The starting design is a 92-residue minibinder modelled against the inactive TPR repeat-containing thioredoxin TTL3-like isoform X1 of Rhododendron vialii, possibly a single domain of that protein. All structures and binding outcomes here are computed, and none comes from an assay.

Starting design: SDASILLFIIMLEREMARSRGSMSASEMRETFEEFVRRFRAANSGLSGEELEATIALMREVYEAAKEDILDEQELIRRRRRGSSSSSSSSDN

Target: MLLYNVKLVIRARSQGKDLFNSGRFSDACTTYGEGLKYVLSNSVLYCNRAVCWSKLELWDESVEDCNRALKIQPNYTKALLRRAVSNAKLEHWAEAVRDYEILGRKLPGDNEVAESLLRAQVALKRLRLEEFHNANSTGELEEVSSLHRSKAAISSPGGCGGQPRTSKSRRHKNRSIFQQSTFTKVASR

The two are predicted to dock like this:
Amino acid sequence: MLLYNVKLVIRARSQGKDLFNSGRFSDACTTYGEGLKYVLSNSVLYCNRAVCWSKLELWDESVEDCNRALKIQPNYTKALLRRAVSNAKLEHWAEAVRDYEILGRKLPGDNEVAESLLRAQVALKRLRLEEFHNANSTGELEEVSSLHRSKAAISSPGGCGGQPRTSKSRRHKNRSIFQQSTFTKVASR
Amino acid sequence: SDASILLFIIMLEREMARSRGSMSASEMRETFEEFVRRFRAANSGLSGEELEATIALMREVYEAAKEDILDEQELIRRRRRGSSSSSSSSDN
């Protein structure tokens, strides 16, 4: 029983690599998932499946499998690289910066890592500045709108037939790219 | 006995993973041969067919792990070449 399970893991790894090299990424993901039902070699299978998810542009699934691989093997450079790229695709800039900082120390002189870190840092700063401006603008708009509507509905009944309402726009900063990645989810894990 | 065999396989996989990035191919082979020697000594009561079949399975696990470790070592070495580390003679 247990030795058969070990053979299943080895076969899943080999078959998954063959399917991946043939461009059959969805089939490779399924095959790696069959091997992950067993204990042996989980960090490698998780990382391989994360790469398959990336080829399918399923970035959330890729990050999740990278997380699992790194929980088993925290110094797994391949999984760190994949997670950084996938989080950048999800516009999870804080997470991407943290991973690219680690990668910059592990791979000094890697220009691609250095450039990716700079891009992620700029994007993170822009995101936080945008969130700050939206929070101030939303509060400012609500304060002004509430003041005008409340006073008009309460203090001027003859000039307005409308009911006083908190007319605060529930609009908040749209992050449609995050929502798009959710829509592209294809296969369960 | 299946539990003992599984423990040896898990211990082998953990040792290969722990050494990721620090072991040469010859060091990994020596580590594996030591695990095989320990396995043979601990399980001399197994039939010769069971013993050799289990060792063959352990070798498959070892070869898969070695391939992944060597691939990652090459990735790291290649990406580190971007630094000006051509002064390899500085230790002389």
């Amino acid at each position: 029983m247990l030795l058969y399970n070990v053979k299943l893991v080895i076969r899943a790894r080999s078959q998954g690599k063959d399917l991946f090299n043939s461009g059959r990424f969805s089939d490779a993901c399924t095959t790696y998932g069959e091997g992950l039902k067993y204990v042996l070699s989980n960090s490698v299978l998780y990382c391989n499946r994360a790469v398959c998810w990336s080829k399918l542009e399923l970035w959330d699934e890729s990050v999740e499998d990278c997380n699992r691989a790194l929980k088993i093997q925290p110094n797994y450079t391949k999984a760190l690289l994949r997670r950084a790229v996938s989080n950048a695709k999800l516009e999870h800039w804080a997470e991407a910066v943290r991973d690219y900082e680690i990668l910059g120390r592990k791979l000094p002189g890697d220009n691609e890592v250095a450039e990716s870190l700079l891009r992620a840092q700029v994007a993170l700063k822009r995101l936080r500045l945008e969130e700050f401006h939206n929070a101030n603008s939303t509060g400012e708009l609500e304060e002004v709108s509430s003041l005008h509507r409340s006073k008009a509905a309460i203090s001027s009944p003859g000039g307005c037939g409308g009911q006083p309402r908190t007319s605060k726009s529930r609009r908040h900063k749209n992050r449609s790219i995050f929502q798009q990645s959710t829509f592209t989810k294809v296969a369960s894990r | 006995s299946d539990a003992s065999i599984l423990l040896f396989i898990i211990m082998l996989e953990r040792e290969m993973a722990r050494s990721r990035g620090s072991m040469s191919a010859s060091e990994m082979r020596e580590t594996f041969e030591e695990f095989v020697r320990r396995f043979r000594a601990a399980n001399s009561g197994l039939s010769g067919e069971e013993l050799e079949a289990t060792i063959a399975l352990m070798r498959e696990v070892y070869e898969a792990a070695k391939e992944d470790i060597l691939d990652e070592q090459e990735l790291i070495r290649r990406r580190r070449r971007g630094s000006s580390s051509s002064s390899s003679s500085s230790d002389n």

The binder rests mainly on its first and third helices. Ile5, Leu6, Ile9 and Leu57 cover the target's Leu2, Leu3 and Val6. Along the third helix, Glu67 and Asp68 pair with the target's Arg13, Glu72 meets its Tyr76 and Thr77, and Arg79 reaches its Asp110. Each mutant is built from, and compared with, the current lead, initially this design.

## Mutant 1

The swaps are p.Asp2Tyr, p.Leu75Asp and p.Arg79Val. Asp2 grazes the target's first residues, Leu75 lies against target Lys78, and Arg79 touches target Leu107 while forming a salt bridge with Asp110.

Predicted binding is weaker, and the starting design stays. No reliable pose emerges, so new contacts are unknown. Valine cannot keep the salt bridge, a plausible cost, though the other swaps may contribute.

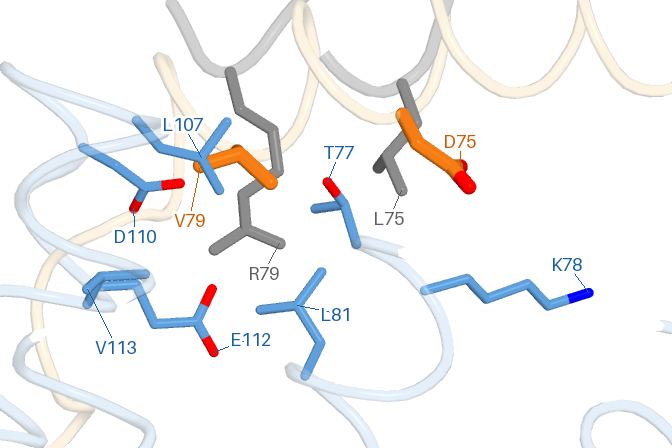
Binder swaps p.Arg79Val and p.Leu75Asp near target Lys78, Leu107 and Asp110, with old side chains gray, new ones orange and target residues blue. Dashes in these pictures mark polar contacts in a single prediction; only those that persist from model to model count as bonds in the text.

## Mutant 2

This mutant combines p.Ala17Met, p.Val61Phe and p.Arg80Glu. Ala17 hydrogen-bonds through its backbone to target Gln73, Val61 touches target Ile10, and Arg80 binds the target's Lys106 backbone beside Leu107.

The combination is predicted to be deleterious and is dropped, with no dependable placement. Phenylalanine may crowd the helix contact, and glutamate cannot donate arginine's hydrogen bond.

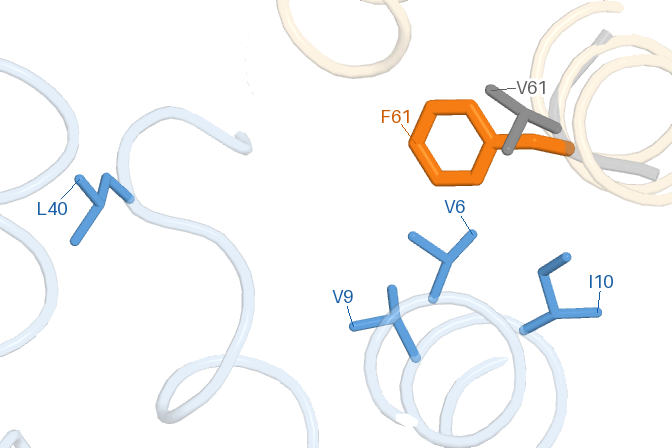
Binder swap p.Val61Phe near target Val6, Ile10 and Leu40.

## Mutant 3

Both p.Ser85Ala and p.Asn92Leu fall in the binder's tail, where neither original residue holds a steady target contact.

Predicted binding is stronger, making this the current lead. Leu92 settles against target Leu81 and Arg82, while Ala85 stays free. Asp68 trades its salt bridge with target Arg13 for a hydrogen bond to Tyr76, and Val61 leaves target Ile10. A new hydrophobic foothold may explain the gain, but neither swap is tested alone.

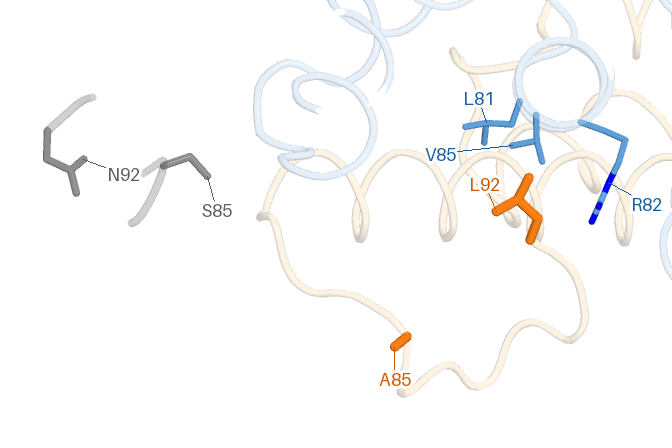
Binder swaps p.Asn92Leu and p.Ser85Ala with target Leu81, Arg82 and Val85.

## Mutant 4

Here p.Ile9Val accompanies p.Asp68Asn and p.Arg79Leu. Ile9 has no steady contact at this stage. Asp68 touches target Val44 and Tyr76, and Arg79 pairs with target Asp110 and Glu112.

Predicted binding is much weaker, so the swaps are discarded. The pose is uncertain. Leucine cannot pair with the target's acidic patch, and neutralizing Asp68 may add to the loss.

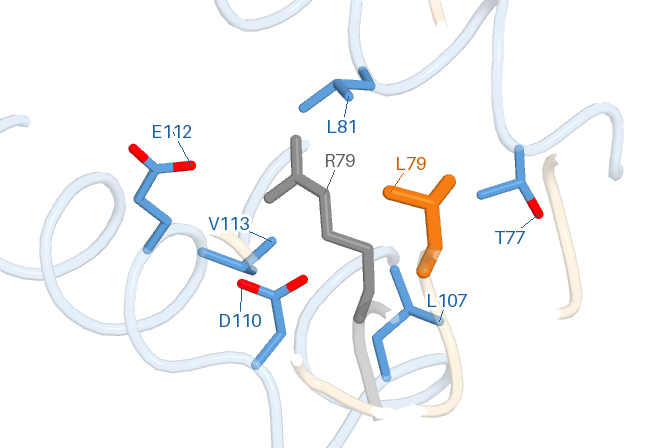
Binder swap p.Arg79Leu near target Leu107, Asp110 and Glu112.

## Mutant 5

The lone swap p.Arg20Glu reverses a charge in the loop after the first helix. Arg20 hydrogen-bonds to target Gln73 and leans on Tyr76.

It is predicted to be beneficial and joins the current lead. Glu20 touches target Asn75, and binder Glu13 now lies against target Leu40 and hydrogen-bonds to Ser41. Asp68 lets go of target Tyr76, and Leu92 of target Leu81. Removing arginine may let the first helix settle better, since glutamate gains no salt bridge of its own.

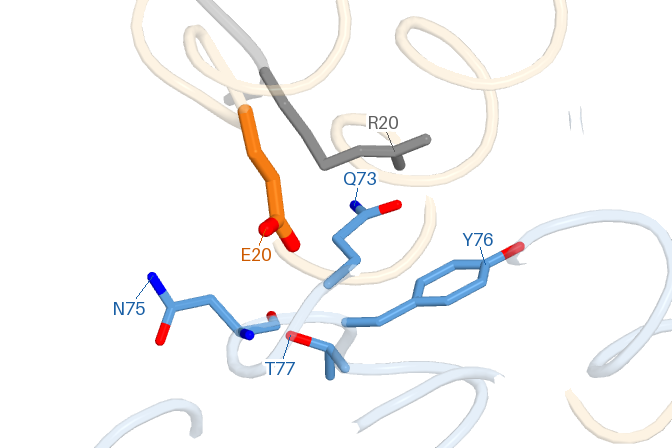
Binder swap p.Arg20Glu with target Gln73, Asn75 and Tyr76.

## Mutant 6

Two leucines change in p.Leu6Val and p.Leu75Asn. Leu6 contacts target Leu2, while Leu75 covers target Lys78 and Leu81.

The pair is predicted to be strongly deleterious and is not kept. Without a trustworthy pose, the likely explanation is lost nonpolar contact: valine is shorter, and asparagine is polar.

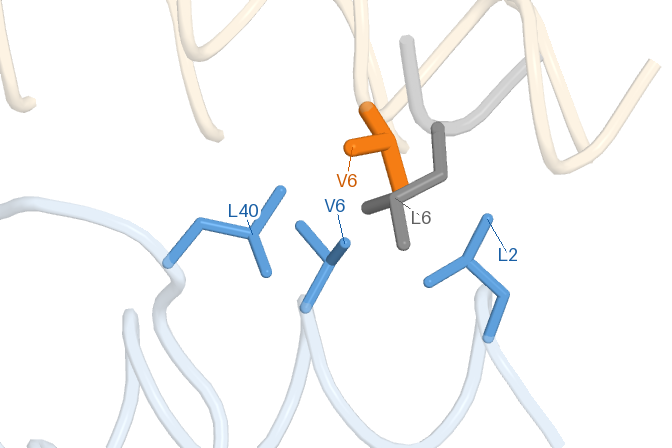
Binder swap p.Leu6Val near target Leu2, Val6 and Leu40.

## Mutant 7

On its own, p.Glu13Ser shortens the residue that touches target Leu40 and hydrogen-bonds to Ser41.

The swap is predicted to be neutral, and the current lead retains Glu13. Serine makes no steady contact. Binder Asp71 gains a salt bridge with target Lys17 as Leu92 leaves that residue. Either this compensates, or Glu13's hydrogen bonds add little.

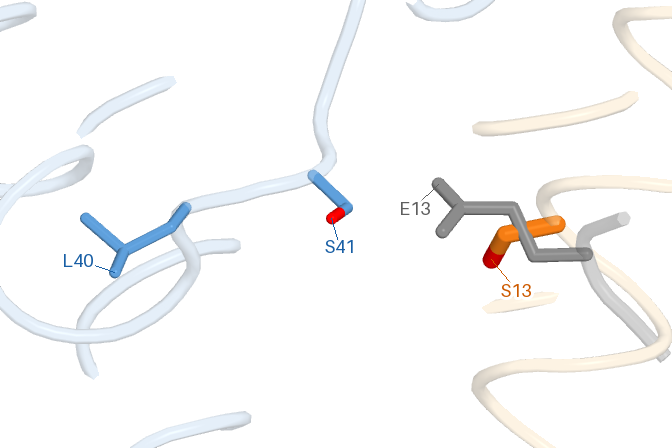
Binder swap p.Glu13Ser beside target Leu40 and Ser41.

## Mutant 8

The swaps are p.Asp2Glu, p.Ala17Gln and p.Glu20Met. Asp2 rests on target Leu2, Ala17 brushes target Gln73, and Glu20 contacts target Asn75.

Stronger predicted binding carries all three into the current lead. Glu2 hydrogen-bonds to the backbone of target Met1 and Leu2, perhaps thanks to its longer reach. Gln17 makes a backbone hydrogen bond to target Gln73, which Met20 also touches, while Leu92 loses target Val51. Credit cannot be divided, but position 20 apparently needs no negative charge.

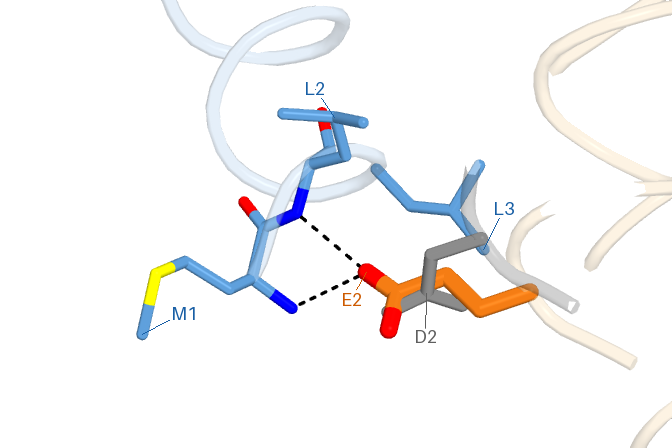
Binder swap p.Asp2Glu with target Met1, Leu2 and Leu3.

## Mutant 9

This mutant carries p.Glu72Pro, p.Ser88Asp and p.Leu92Phe. Glu72 lies against target Tyr76 and hydrogen-bonds to Thr77 and the backbone of Thr77 and Lys78. Ser88 has no steady partner, and Leu92 only skims target Lys78.

Predicted binding is far weaker, no convincing complex forms, and the current lead stands. Proline is the likeliest cause, since it removes glutamate's hydrogen bonds and tends to disrupt helices.

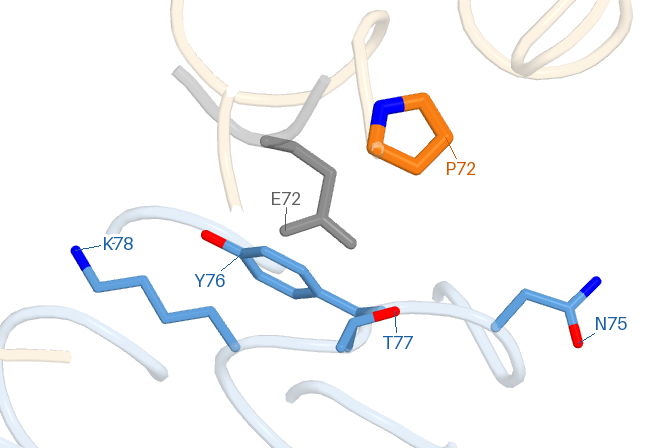
Binder swap p.Glu72Pro near target Tyr76, Thr77 and Lys78.

## Mutant 10

Next come p.Glu2Ala, p.Glu60Gly and p.Arg79Asn. Glu2 binds the target's N-terminal backbone, Glu60 grazes target Ile10, and Arg79 touches target Leu81 and Leu107 while pairing with Asp110.

These swaps are predicted to be highly deleterious and are set aside. The placement is unresolved. Asparagine, like valine and leucine before it, lacks Arg79's charge and reach, though Ala2 also forfeits side-chain hydrogen bonding and glycine may loosen the helix.

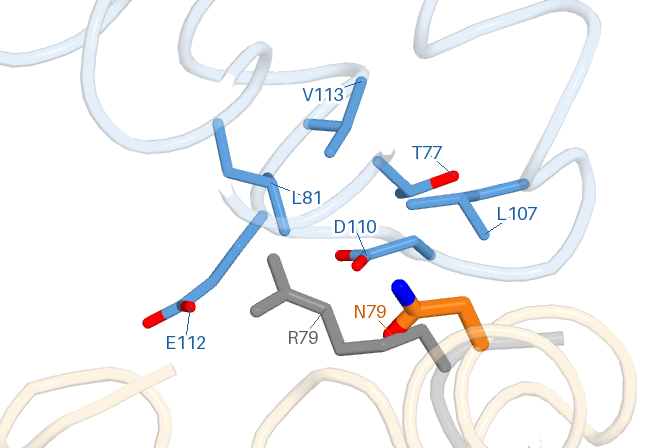
Binder swap p.Arg79Asn near target Leu107, Asp110 and Glu112.

## Mutant 11

Two acids are replaced in p.Asp68Met and p.Asp91Gln. Asp68 forms salt bridges with target Arg13 and Lys17, and Asp91 with target Lys55 and Arg82.

Predicted binding weakens sharply, leaving the current lead unchanged. No pose is dependable. Both swaps remove negative charge facing basic target residues, so either could be responsible.

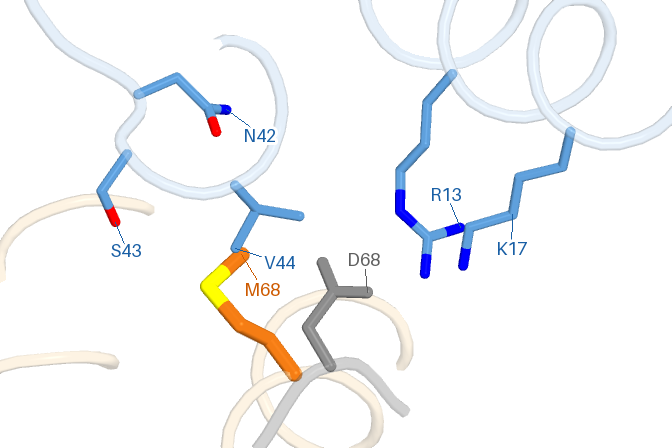
Binder swap p.Asp68Met near target Arg13, Lys17 and Val44.

## Mutant 12

Here p.Ser4Leu joins p.Ala64Gln and p.Glu72Arg. Ser4 has no steady contact, Ala64 sits against target Arg13 with a backbone hydrogen bond, and Glu72 binds target Thr77 and Lys78.

The result is much weaker predicted binding, without a reliable pose, and nothing is retained. Arginine is ill suited to accepting glutamate's hydrogen bonds, and glutamine may be too large beside target Arg13.

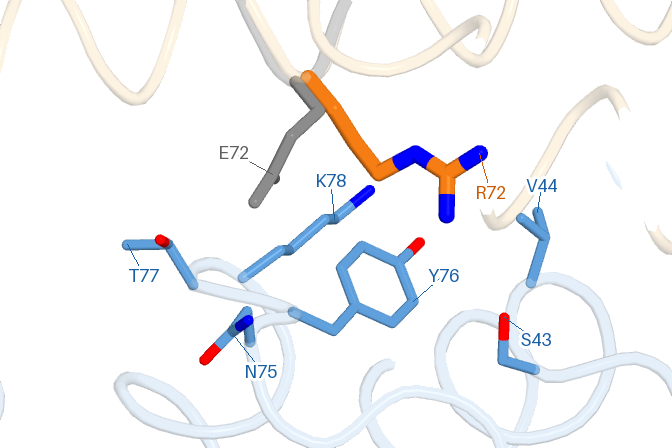
Binder swap p.Glu72Arg near target Tyr76, Thr77 and Lys78.

## Mutant 13

The swaps p.Ala64Val, p.Glu72Lys and p.Ser88Gly revisit Ala64 at target Arg13, Glu72 at target Thr77, and the unengaged Ser88.

Together they are predicted to be severely deleterious and are dropped. The binder finds no clear position. Every replacement tried for Glu72 lacks its carboxylate, suggesting that group matters, although branched Val64 may also fit poorly.

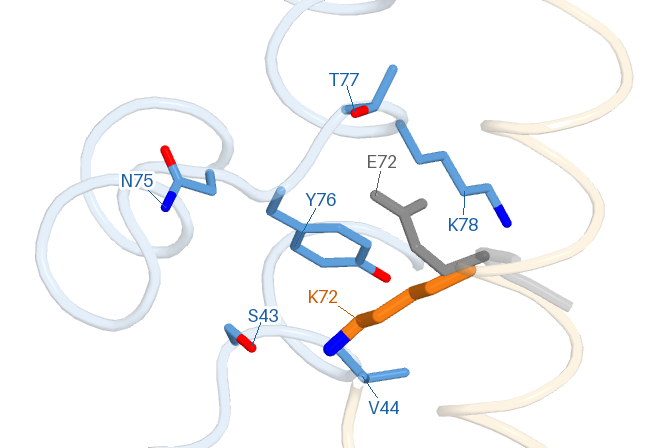
Binder swap p.Glu72Lys near target Tyr76, Thr77 and Lys78.

## Mutant 14

This mutant combines p.Leu6Tyr, p.Leu75Phe and p.Ser90Glu. Leu6 touches target Leu2, Leu75 touches target Lys78 and Leu81, and Ser90 has no steady partner.

Predicted binding is stronger, and this becomes the current lead. Tyr6 extends to target Val6, Phe75 adds target Thr77, and Glu90 forms salt bridges with target Lys55 and Arg82. Binder Ser89 engages target Leu81 and Arg82, and Leu92 regains target Val51. Broader aromatic packing and a charge-anchored tail are both plausible contributors.

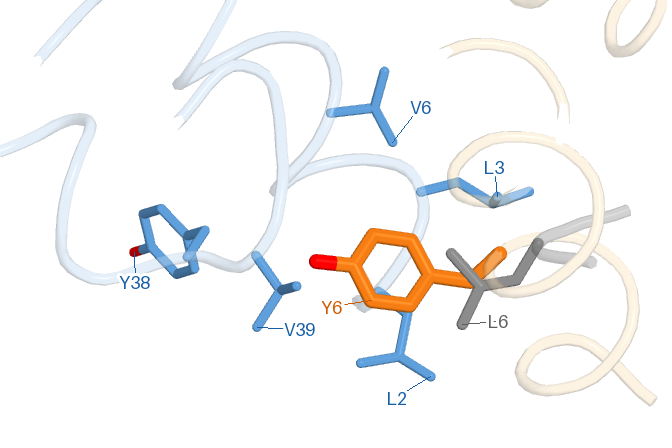
Binder swap p.Leu6Tyr with target Leu2, Val6 and Val39.

## Mutant 15

The swaps are p.Glu2Met, p.Asp68Arg and p.Phe75Lys. Glu2 holds the target's N-terminus, Asp68 pairs with target Arg13 and Lys17, and Phe75 covers target Thr77, Lys78 and Leu81.

Predicted binding is far weaker and the pose uncertain, so the swaps are rejected. Both new positive charges would face basic target residues, making repulsion a likely cause.

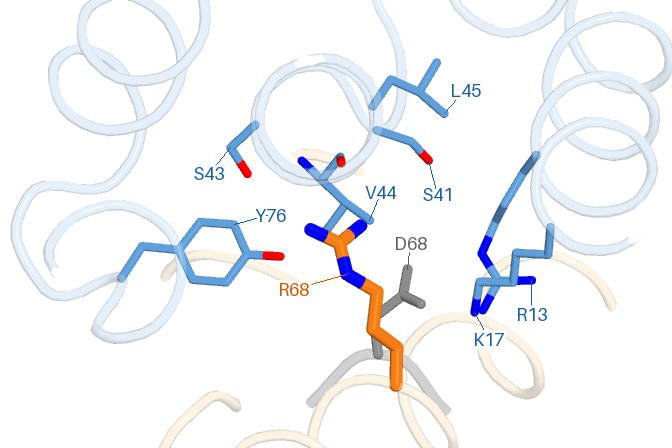
Binder swap p.Asp68Arg near target Arg13, Lys17 and Val44.

## The resulting design

Mutant 14 is the best design overall, with a confidently modelled interface and much stronger predicted binding than the start. It carries p.Asp2Glu, p.Leu6Tyr, p.Ala17Gln, p.Arg20Met, p.Leu75Phe, p.Ser85Ala, p.Ser90Glu and p.Asn92Leu.

Final design: SEASIYLFIIMLEREMQRSMGSMSASEMRETFEEFVRRFRAANSGLSGEELEATIALMREVYEAAKEDILDEQEFIRRRRRGSSASSSSEDL

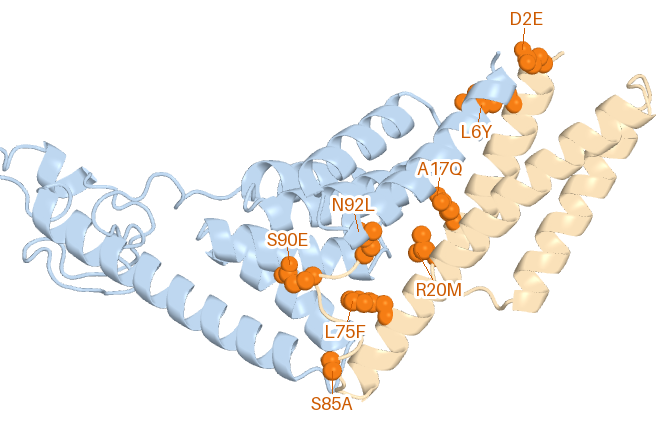
The final complex, with the target pale blue, the binder pale orange and side chains that differ from the start as orange spheres.

The predictions favor charge matching along the binder's third helix: Asp68 facing target Arg13 and Lys17, Glu72 accepting hydrogen bonds around target Thr77, and Arg79 facing target Asp110 and Glu112. They favor large hydrophobic or aromatic side chains at binder positions 6 and 75, and small Ala64 against target Arg13. At the edges, they favor Glu2 at the target's N-terminus, glutamate or methionine over arginine at position 20, and a tail offering acid to target Lys55 and Arg82 and ending in leucine. Binder position 13 tolerates serine.

The swaps to avoid are those that remove or reverse the charges at binder positions 68, 72 and 79, put polar or charged residues at 75, shrink 6 or enlarge 64. Because these were all made alongside other swaps, the recurring patterns are firmer guidance than the verdict on any one residue.